Client: This site on centromere protein S is a broad hydrophobic surface edged with charges, many acidic. How can a minibinder cover the greasy middle while satisfying the polar rim?

The target is: MDEEEDARERLKAALWFAVGKIVDEETMKKQRNATPQFIGALTDMVFTQIENVAKDLESFSSHAGRSTITTDDVLLLARRNEDLHNIIKQEVDQQKANKAKTRKGKQNQ

The starting binder is: SDKEGLKEFLKLVIPTAKAMMIVTRFEIKIVKRKAKEKGDDSEKVKTKLKILKKMYKIYKEFENAAKELLEELD

Computed backbone of the complex, before any changes:
């Protein structure tokens, strides 16, 4: 388990660097430098959110007898947010409909 | 137990980051749609969109880092 904890810390460090870079791009407009504590707290919050979402998606896919996360699992993730669930569902359905319309257009009719 | 547990962790968080990017992109669409329906072009809406776009970038950078780390283990 030393390798898993080491990789987890390296991944968190990469996230910290990305968060810091993005925040610094905003503060270059002479607002104020973000403190290391702020960047660290934001990084911890984002990393925890990723871990929590990952646990949910693993549970959803495992319950469905799958080892692969699918859009059905993402829809389940949004199950309590009707606006989000409906717009994700609509976009998936629309992409399928657009593919059908593209085939009709290529028939020169 | 050794490398396999680590690979399983990385293989889980990579598609998780993708899912969070998808969710964030659609949240942006919802904010834009509701703002247009209300004619709301306030600074509050603009700030919310900026934050969501930055969160999208953070998830993308995280996904890239996780993929690079997984490749190192292979």
């Amino acid at each position: 388990m030393d390798e898993e904890e080491d990789a987890r810390e390296r991944l968190k460090a990469a996230l910290w660097f990305a968060v810091g870079k993005i925040v610094d791009e905003e503060t270059m407009k002479k607002q104020r430098n973000a403190t290391p504590q702020f960047i660290g707290a934001l990084t911890d919050m984002v990393f925890t959110q990723i871990e929590n979402v990952a646990k949910d998606l693993e549970s959803f896919s495992s319950h469905a007898g799958r080892s692969t996360i699918t859009t059905d699992d993402v829809l389940l993730l949004a199950r309590r947010n009707e606006d989000l669930h409906n717009i994700i569902k609509q976009e998936v359905d629309q992409q399928k409909a657009n593919k059908a319309k593209t085939r009709k257009g290529k028939q020169n009719q | 137990s050794d490398k396999e547990g680590l690979k399983e962790f990385l293989k889980l968080v990579i598609p998780t980051a993708k899912a969070m990017m998808i969710v964030t992109r659609f949240e942006i669409k919802i904010v834009k749609r509701k703002a247009k329906e209300k004619g709301d072009d306030s600074e509050k809406v603009k700030t919310k969109l900026k934050i969501l776009k930055k969160m999208y970038k953070i998830y993308k950078e995280f996904e890239n880092a996780a993929k690079e780390l997984l490749e190192e283990l292979d």

Consultant: We can compare binder mutations against the baseline, the best design so far. All structures and outcomes here are computed predictions about the interface, not measurements.

Client: Which direction does binding move with p.Ile30Leu + p.Lys54Asn?

Consultant: Sharply upward, in the prediction, so both carry forward. Binder Leu30 keeps target Asp83 and Leu84, while binder Arg33 takes over target Ile87. The shorter, neutral binder Asn54 keeps target Ile22 but gives up the Glu26 salt bridge, which seems dispensable.

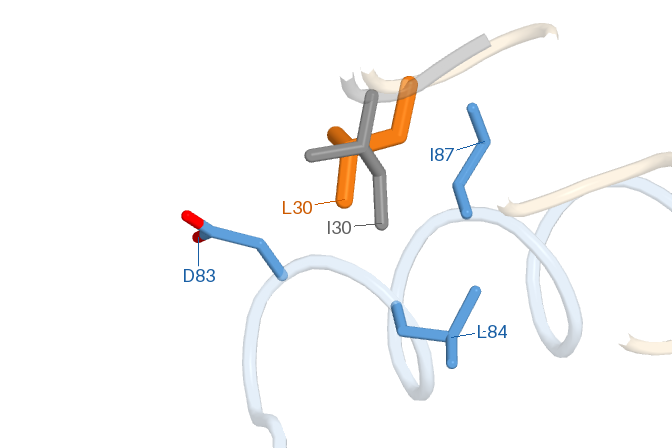
Binder p.Ile30Leu, old side chain gray and new orange, with target Asp83, Leu84 and Ile87 in blue. Dashes in these pictures mark polar contacts in a single prediction; a bond that most other predictions lack is treated as absent in the text.

Client: Estimate whether p.Leu30Lys + p.Ile58Leu improves, impairs or maintains binding.

Consultant: It is predicted to impair it greatly. Binder Leu58 adds target Ala18, but binder Lys30 loses target Leu84 and only grazes Asp83. Position 30 may need hydrophobic packing despite the nearby acid.

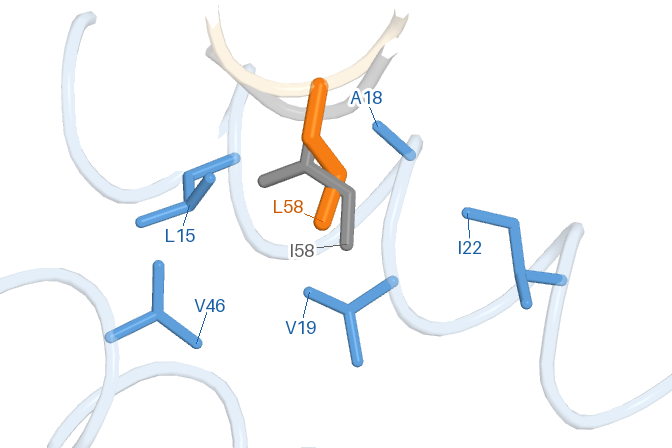
Binder p.Ile58Leu with target Ala18, Val19 and Ile22.

Client: Is binding worse or better with p.Met20Leu + p.Phe26Gly + p.Asn54His + p.Glu61Ser?

Consultant: Neither; modelled binding is about level, and the baseline stays. Packing on target Gln49, Ile87 and Ala18 thins, perhaps offset by binder His54 hydrogen-bonding to target Glu26 and binder Arg25 pairing with target Glu91.

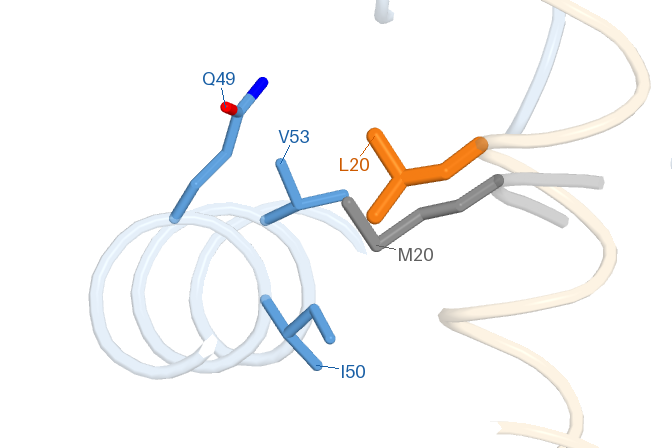
Binder p.Met20Leu with target Gln49, Ile50 and Val53.

Client: Is p.Leu6Ile + p.Glu27Tyr + p.Lys50Phe + p.Leu69Gly likely to gain or lose affinity?

Consultant: A large loss is expected. Binder Phe50 cannot keep lysine's salt bridge to target Glu26. Binder Gly69 abandons target Arg10 and Leu11 and may loosen its helix; binder Glu72's bridge to that arginine also disappears.

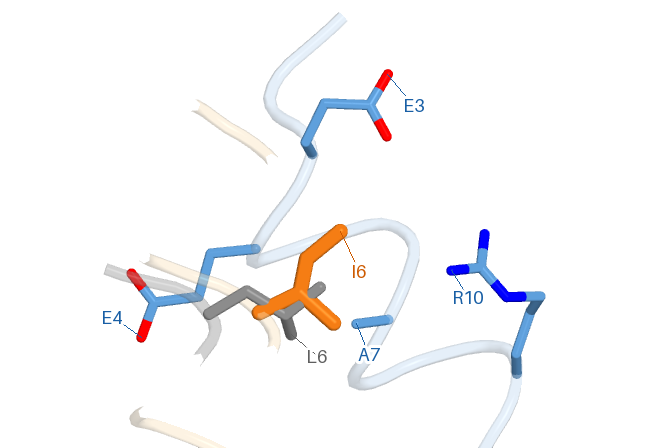
Binder p.Leu6Ile with target Glu3 and Ala7.

Client: Should p.Phe9Tyr + p.Ile22Leu + p.Phe26Gly count as an upgrade or a downgrade?

Consultant: A predicted upgrade, and the new baseline. Binder Tyr9, with its added hydroxyl, trades packing on target Glu4 and Leu11 for a hydrogen bond to Glu51. Binder Leu22 covers target Ile88 and Glu91, replacing binder Phe26. Removing that ring may let the helix settle: in both Gly26 trials, binder Ala19, Val23 and Arg25 gain target Val74, Ile88 and Glu91 respectively.

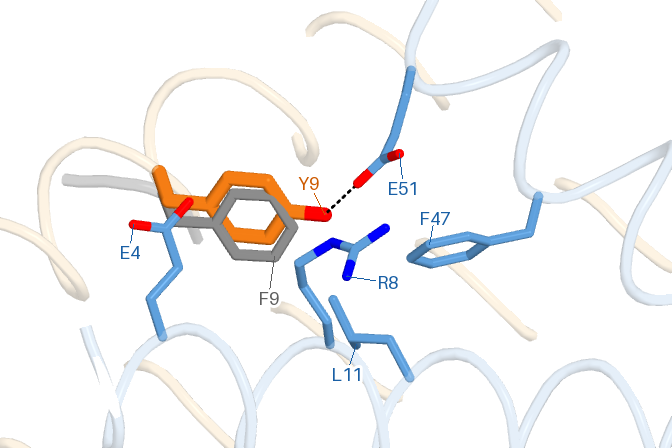
Binder p.Phe9Tyr with target Arg8, Leu11 and Glu51.

Client: Which way does binding go with p.Leu12Arg + p.Glu61Leu + p.Ala65Ile + p.Glu72Gln?

Consultant: Steeply downward, as modelled. Binder Arg12 forms a salt bridge with target Glu58 but leaves Ala54, and neutral binder Gln72 loses the bridge to target Arg10. The new charge pair apparently cannot compensate.

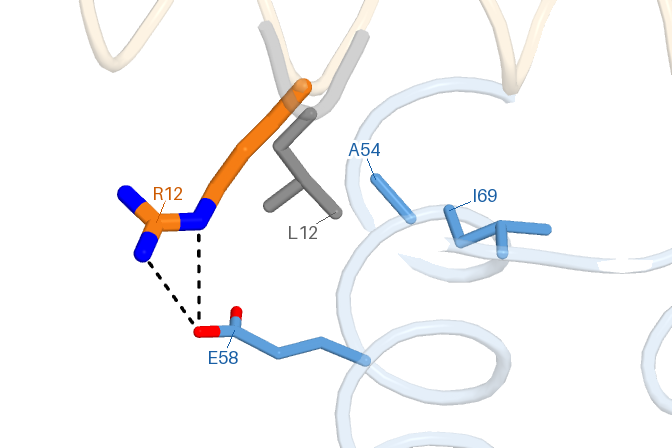
Binder p.Leu12Arg with target Ala54 and Glu58.

Client: Does p.Lys3Arg + p.Met55Leu + p.Leu69Gln improve, impair or maintain binding?

Consultant: It roughly maintains predicted binding and isn't kept. Binder Gln69 gains target Leu11 and a hydrogen bond to the Ala7 backbone, possibly balancing position 55's loss of target Val46.

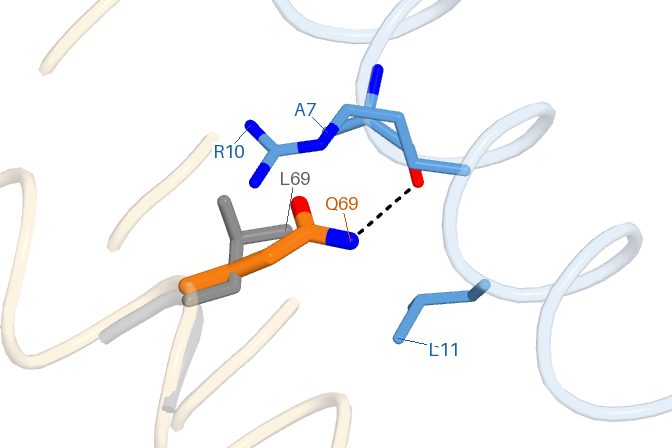
Binder p.Leu69Gln with target Ala7, Arg10 and Leu11.

Client: Is binding worse or better with p.Leu6Phe + p.Tyr9Arg + p.Met20Phe + p.Arg33Asn?

Consultant: Worse, by prediction. Binder Arg9 loses tyrosine's contacts with target Arg8 and Glu51, and the shorter binder Asn33 scarcely reaches target Ile87. Binder Phe20 keeps methionine's partners, but binder Met55 and Tyr59 lose target Val46 and Ile50.

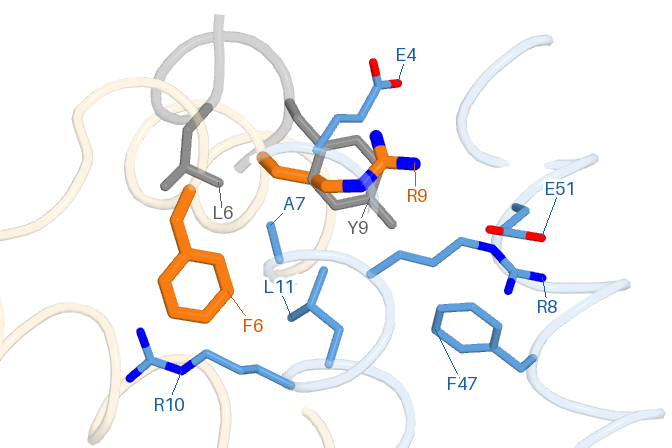
Binder p.Tyr9Arg + p.Leu6Phe with target Ala7, Arg8, Leu11 and Glu51.

Client: Assess whether p.Tyr9Phe + p.Leu22Ile + p.Gly26Phe + p.Asn54Lys gains or loses affinity.

Consultant: Computed affinity falls heavily. These reversions erase the gains at target Glu51, Val74, Ile88 and Glu91. Binder Lys54 recovers its bridge to target Glu26, yet the drop exceeds the earlier gain from the other three positions, suggesting asparagine suits position 54 better.

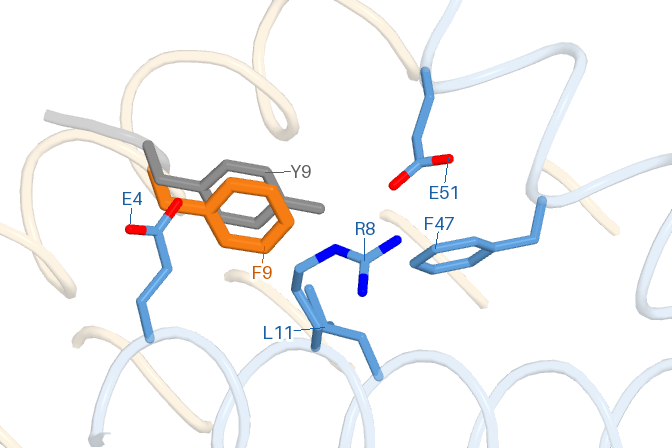
Binder p.Tyr9Phe with target Arg8, Leu11 and Glu51.

Client: Is p.Pro15Glu + p.Met20Trp + p.Arg33Phe an upgrade or a downgrade?

Consultant: A predicted downgrade. Binder Trp20 reaches target Leu77 but leaves Gln49 and Ile50, perhaps too bulky for methionine's place. Binder Glu15 only brushes target Ile69, where proline packs, and binder Phe33 loses target Ile87.

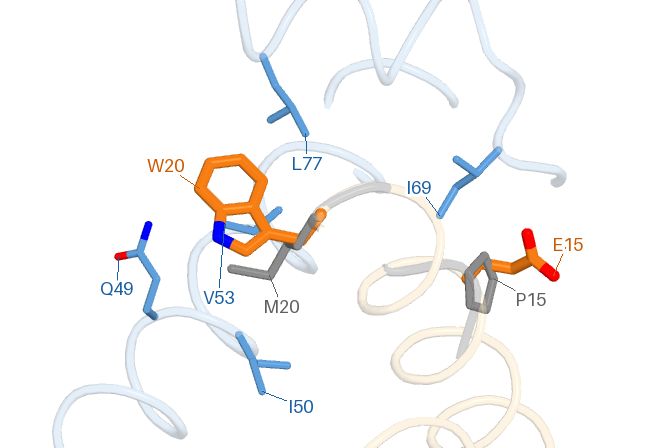
Binder p.Met20Trp + p.Pro15Glu with target Ile50, Val53, Ile69 and Leu77.

Client: Where does binding move with p.Arg25Glu + p.Leu30Met + p.Ile58Val?

Consultant: Hardly anywhere in the prediction, so the baseline stands. Binder Glu25 loses the bridge to target Glu91, but binder Met30 keeps leucine's partners and binder Val58 swaps target Ile22 for Leu15. Similar hydrophobic side chains seem tolerated at both positions.

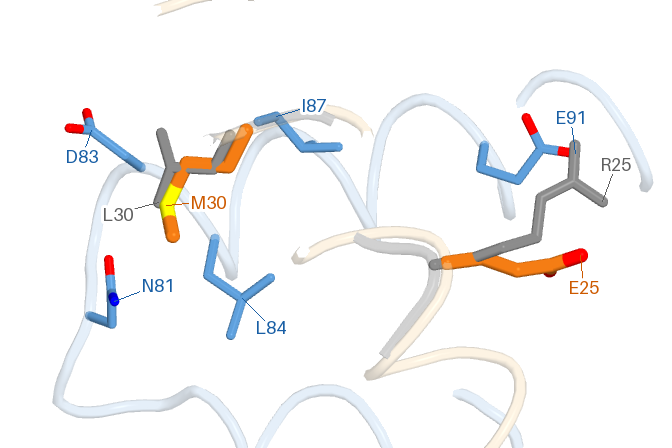
Binder p.Leu30Met + p.Arg25Glu with target Asp83, Leu84, Ile87 and Glu91.

Client: Estimate the effect of p.Gly5Arg + p.Arg25Lys on binding.

Consultant: It is expected to hold, leaving the baseline unchanged. Binder Lys25 preserves the bridge to target Glu91. Binder Arg5 adds one to target Glu4, where glycine offers nothing; competition from water may limit its value.

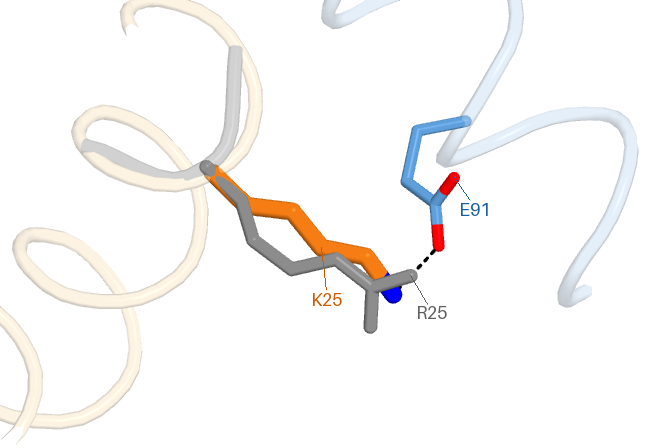
Binder p.Arg25Lys with target Glu91.

Client: Is binding worse or better with p.Asp2Ser + p.Gly5Arg + p.Leu6Ala + p.Leu69Gln?

Consultant: Better, as modelled, and all four carry forward. Binder Arg5 bridges target Asp2 and Glu4, binder Ser2 rests against target Asp2 and Glu3, and binder Lys3 gains a backbone hydrogen bond to that Glu3. Positions 6 and 69 release target Ala7. Since binder Arg5 and Gln69 each appear in level trials, shedding negative charge and bulk at positions 2 and 6 may help the binder approach this acidic tip.

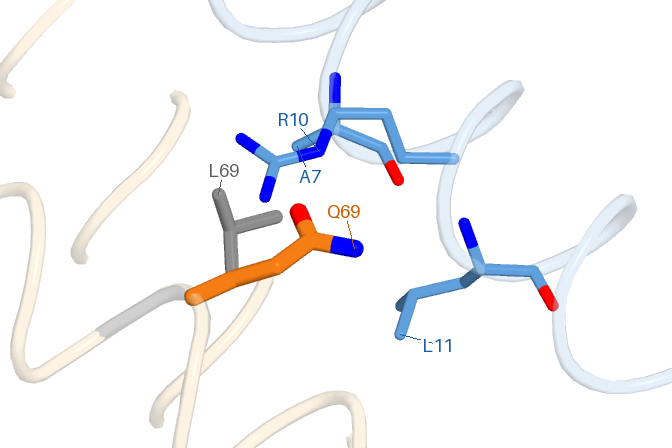
Binder p.Leu69Gln with target Ala7, Arg10 and Leu11.

Client: Would p.Leu12Tyr + p.Thr16Ile gain or lose affinity?

Consultant: A loss is predicted. Binder Tyr12 exchanges packing on target Glu58 for a hydrogen bond, while binder Ile16 loses target Val53. Binder Tyr9's bond to target Glu51 also goes, so the added bulk may displace the helix.

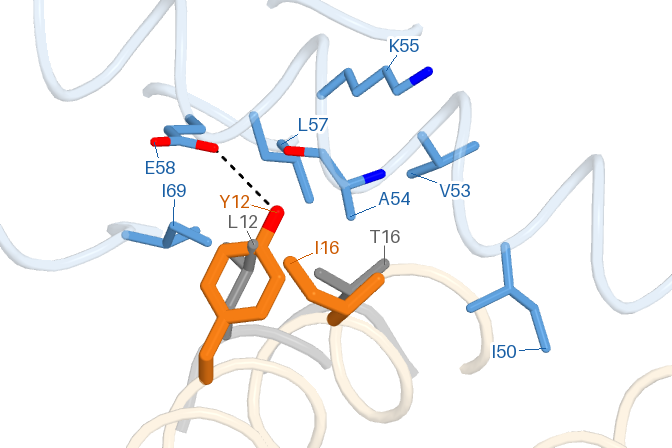
Binder p.Thr16Ile + p.Leu12Tyr with target Val53, Ala54, Leu57 and Glu58.

Client: Should p.Ala19Leu + p.Leu30Asp + p.Ile58Lys + p.Phe62Ile count as an upgrade or a downgrade?

Consultant: A large predicted downgrade. The variant cannot be placed reliably, so no new contacts explain it. In the baseline all four positions touch hydrophobic target residues, where charges and altered shapes plausibly fit poorly.

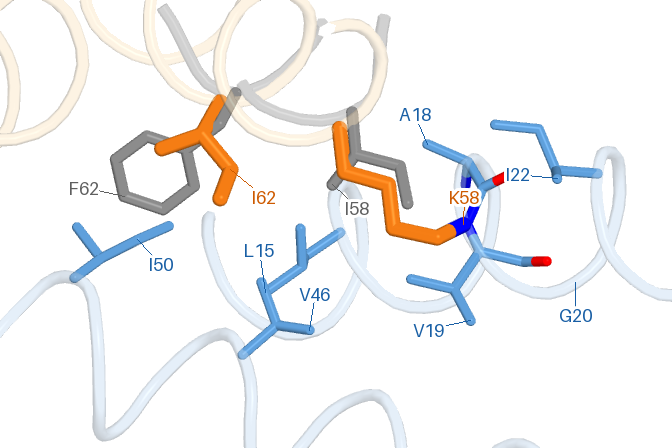
Binder p.Phe62Ile + p.Ile58Lys, overlaid on the baseline's pose, with target Leu15, Val19, Ile22 and Ile50.

Client: Which direction does binding take with p.Thr16Ile + p.Ala65Ser + p.Gln69Arg?

Consultant: Far downward, by prediction. Binder Arg69 bridges target Glu3 and Asp6 but puts positive charge beside target Arg10. Binder Ile16 again loses target Val53, and the bond to target Glu51 again vanishes, casting suspicion on isoleucine without isolating it.

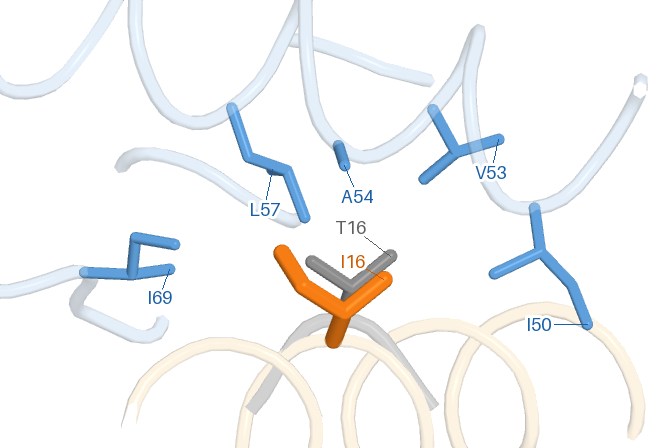
Binder p.Thr16Ile with target Val53, Ala54, Leu57 and Ile69.

Client: Does p.Ala6Leu + p.Met20Ile + p.Glu27Lys + p.Glu61Arg improve, impair or maintain binding?

Consultant: It impairs computed binding. Binder Ile20 loses target Gln49, and binder Arg61 may repel nearby target Lys21. Binder Leu6 regains target Ala7, but the hydrogen bond to target Glu3 and bridge to Asp2 disappear, consistent with a smaller residue fitting better.

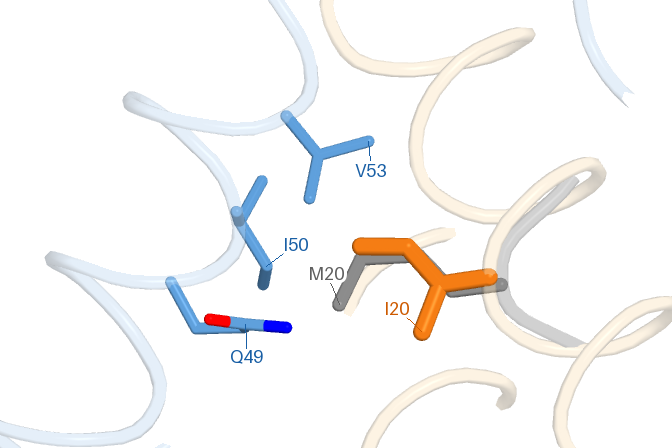
Binder p.Met20Ile with target Gln49, Ile50 and Val53.

Client: Which design is best overall, and what does this target want?

Consultant: The best carries p.Asp2Ser + p.Gly5Arg + p.Leu6Ala + p.Phe9Tyr + p.Ile22Leu + p.Phe26Gly + p.Ile30Leu + p.Lys54Asn + p.Leu69Gln. It is predicted to bind far better than the start, with a confidently modelled interface.

Its sequence is: SSKERAKEYLKLVIPTAKAMMLVTRGEIKLVKRKAKEKGDDSEKVKTKLKILKNMYKIYKEFENAAKEQLEELD

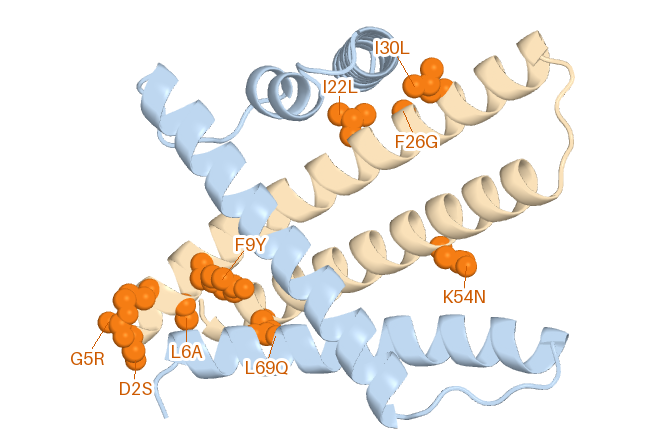
The final complex, target pale blue and binder pale orange, with side chains changed from the start as orange spheres.

Consultant: For the greasy middle, the predictions favor binder Leu12, Met20 and Phe62, compact Thr16, Leu22 paired with Gly26, and hydrophobic side chains at 30 and 58. At the rim, they favor binder Tyr9 facing target Glu51, binder Glu72 facing target Arg10, and neutral binder Asn54, with binder Ser2, Arg5 and Ala6 together at the acidic tip.

These preferences are inferred from grouped mutations. The predictions favor avoiding charge at binder positions 30 and 58, extra bulk at 12, 16 and 20, and positive side chains beside target Arg10 or Lys21.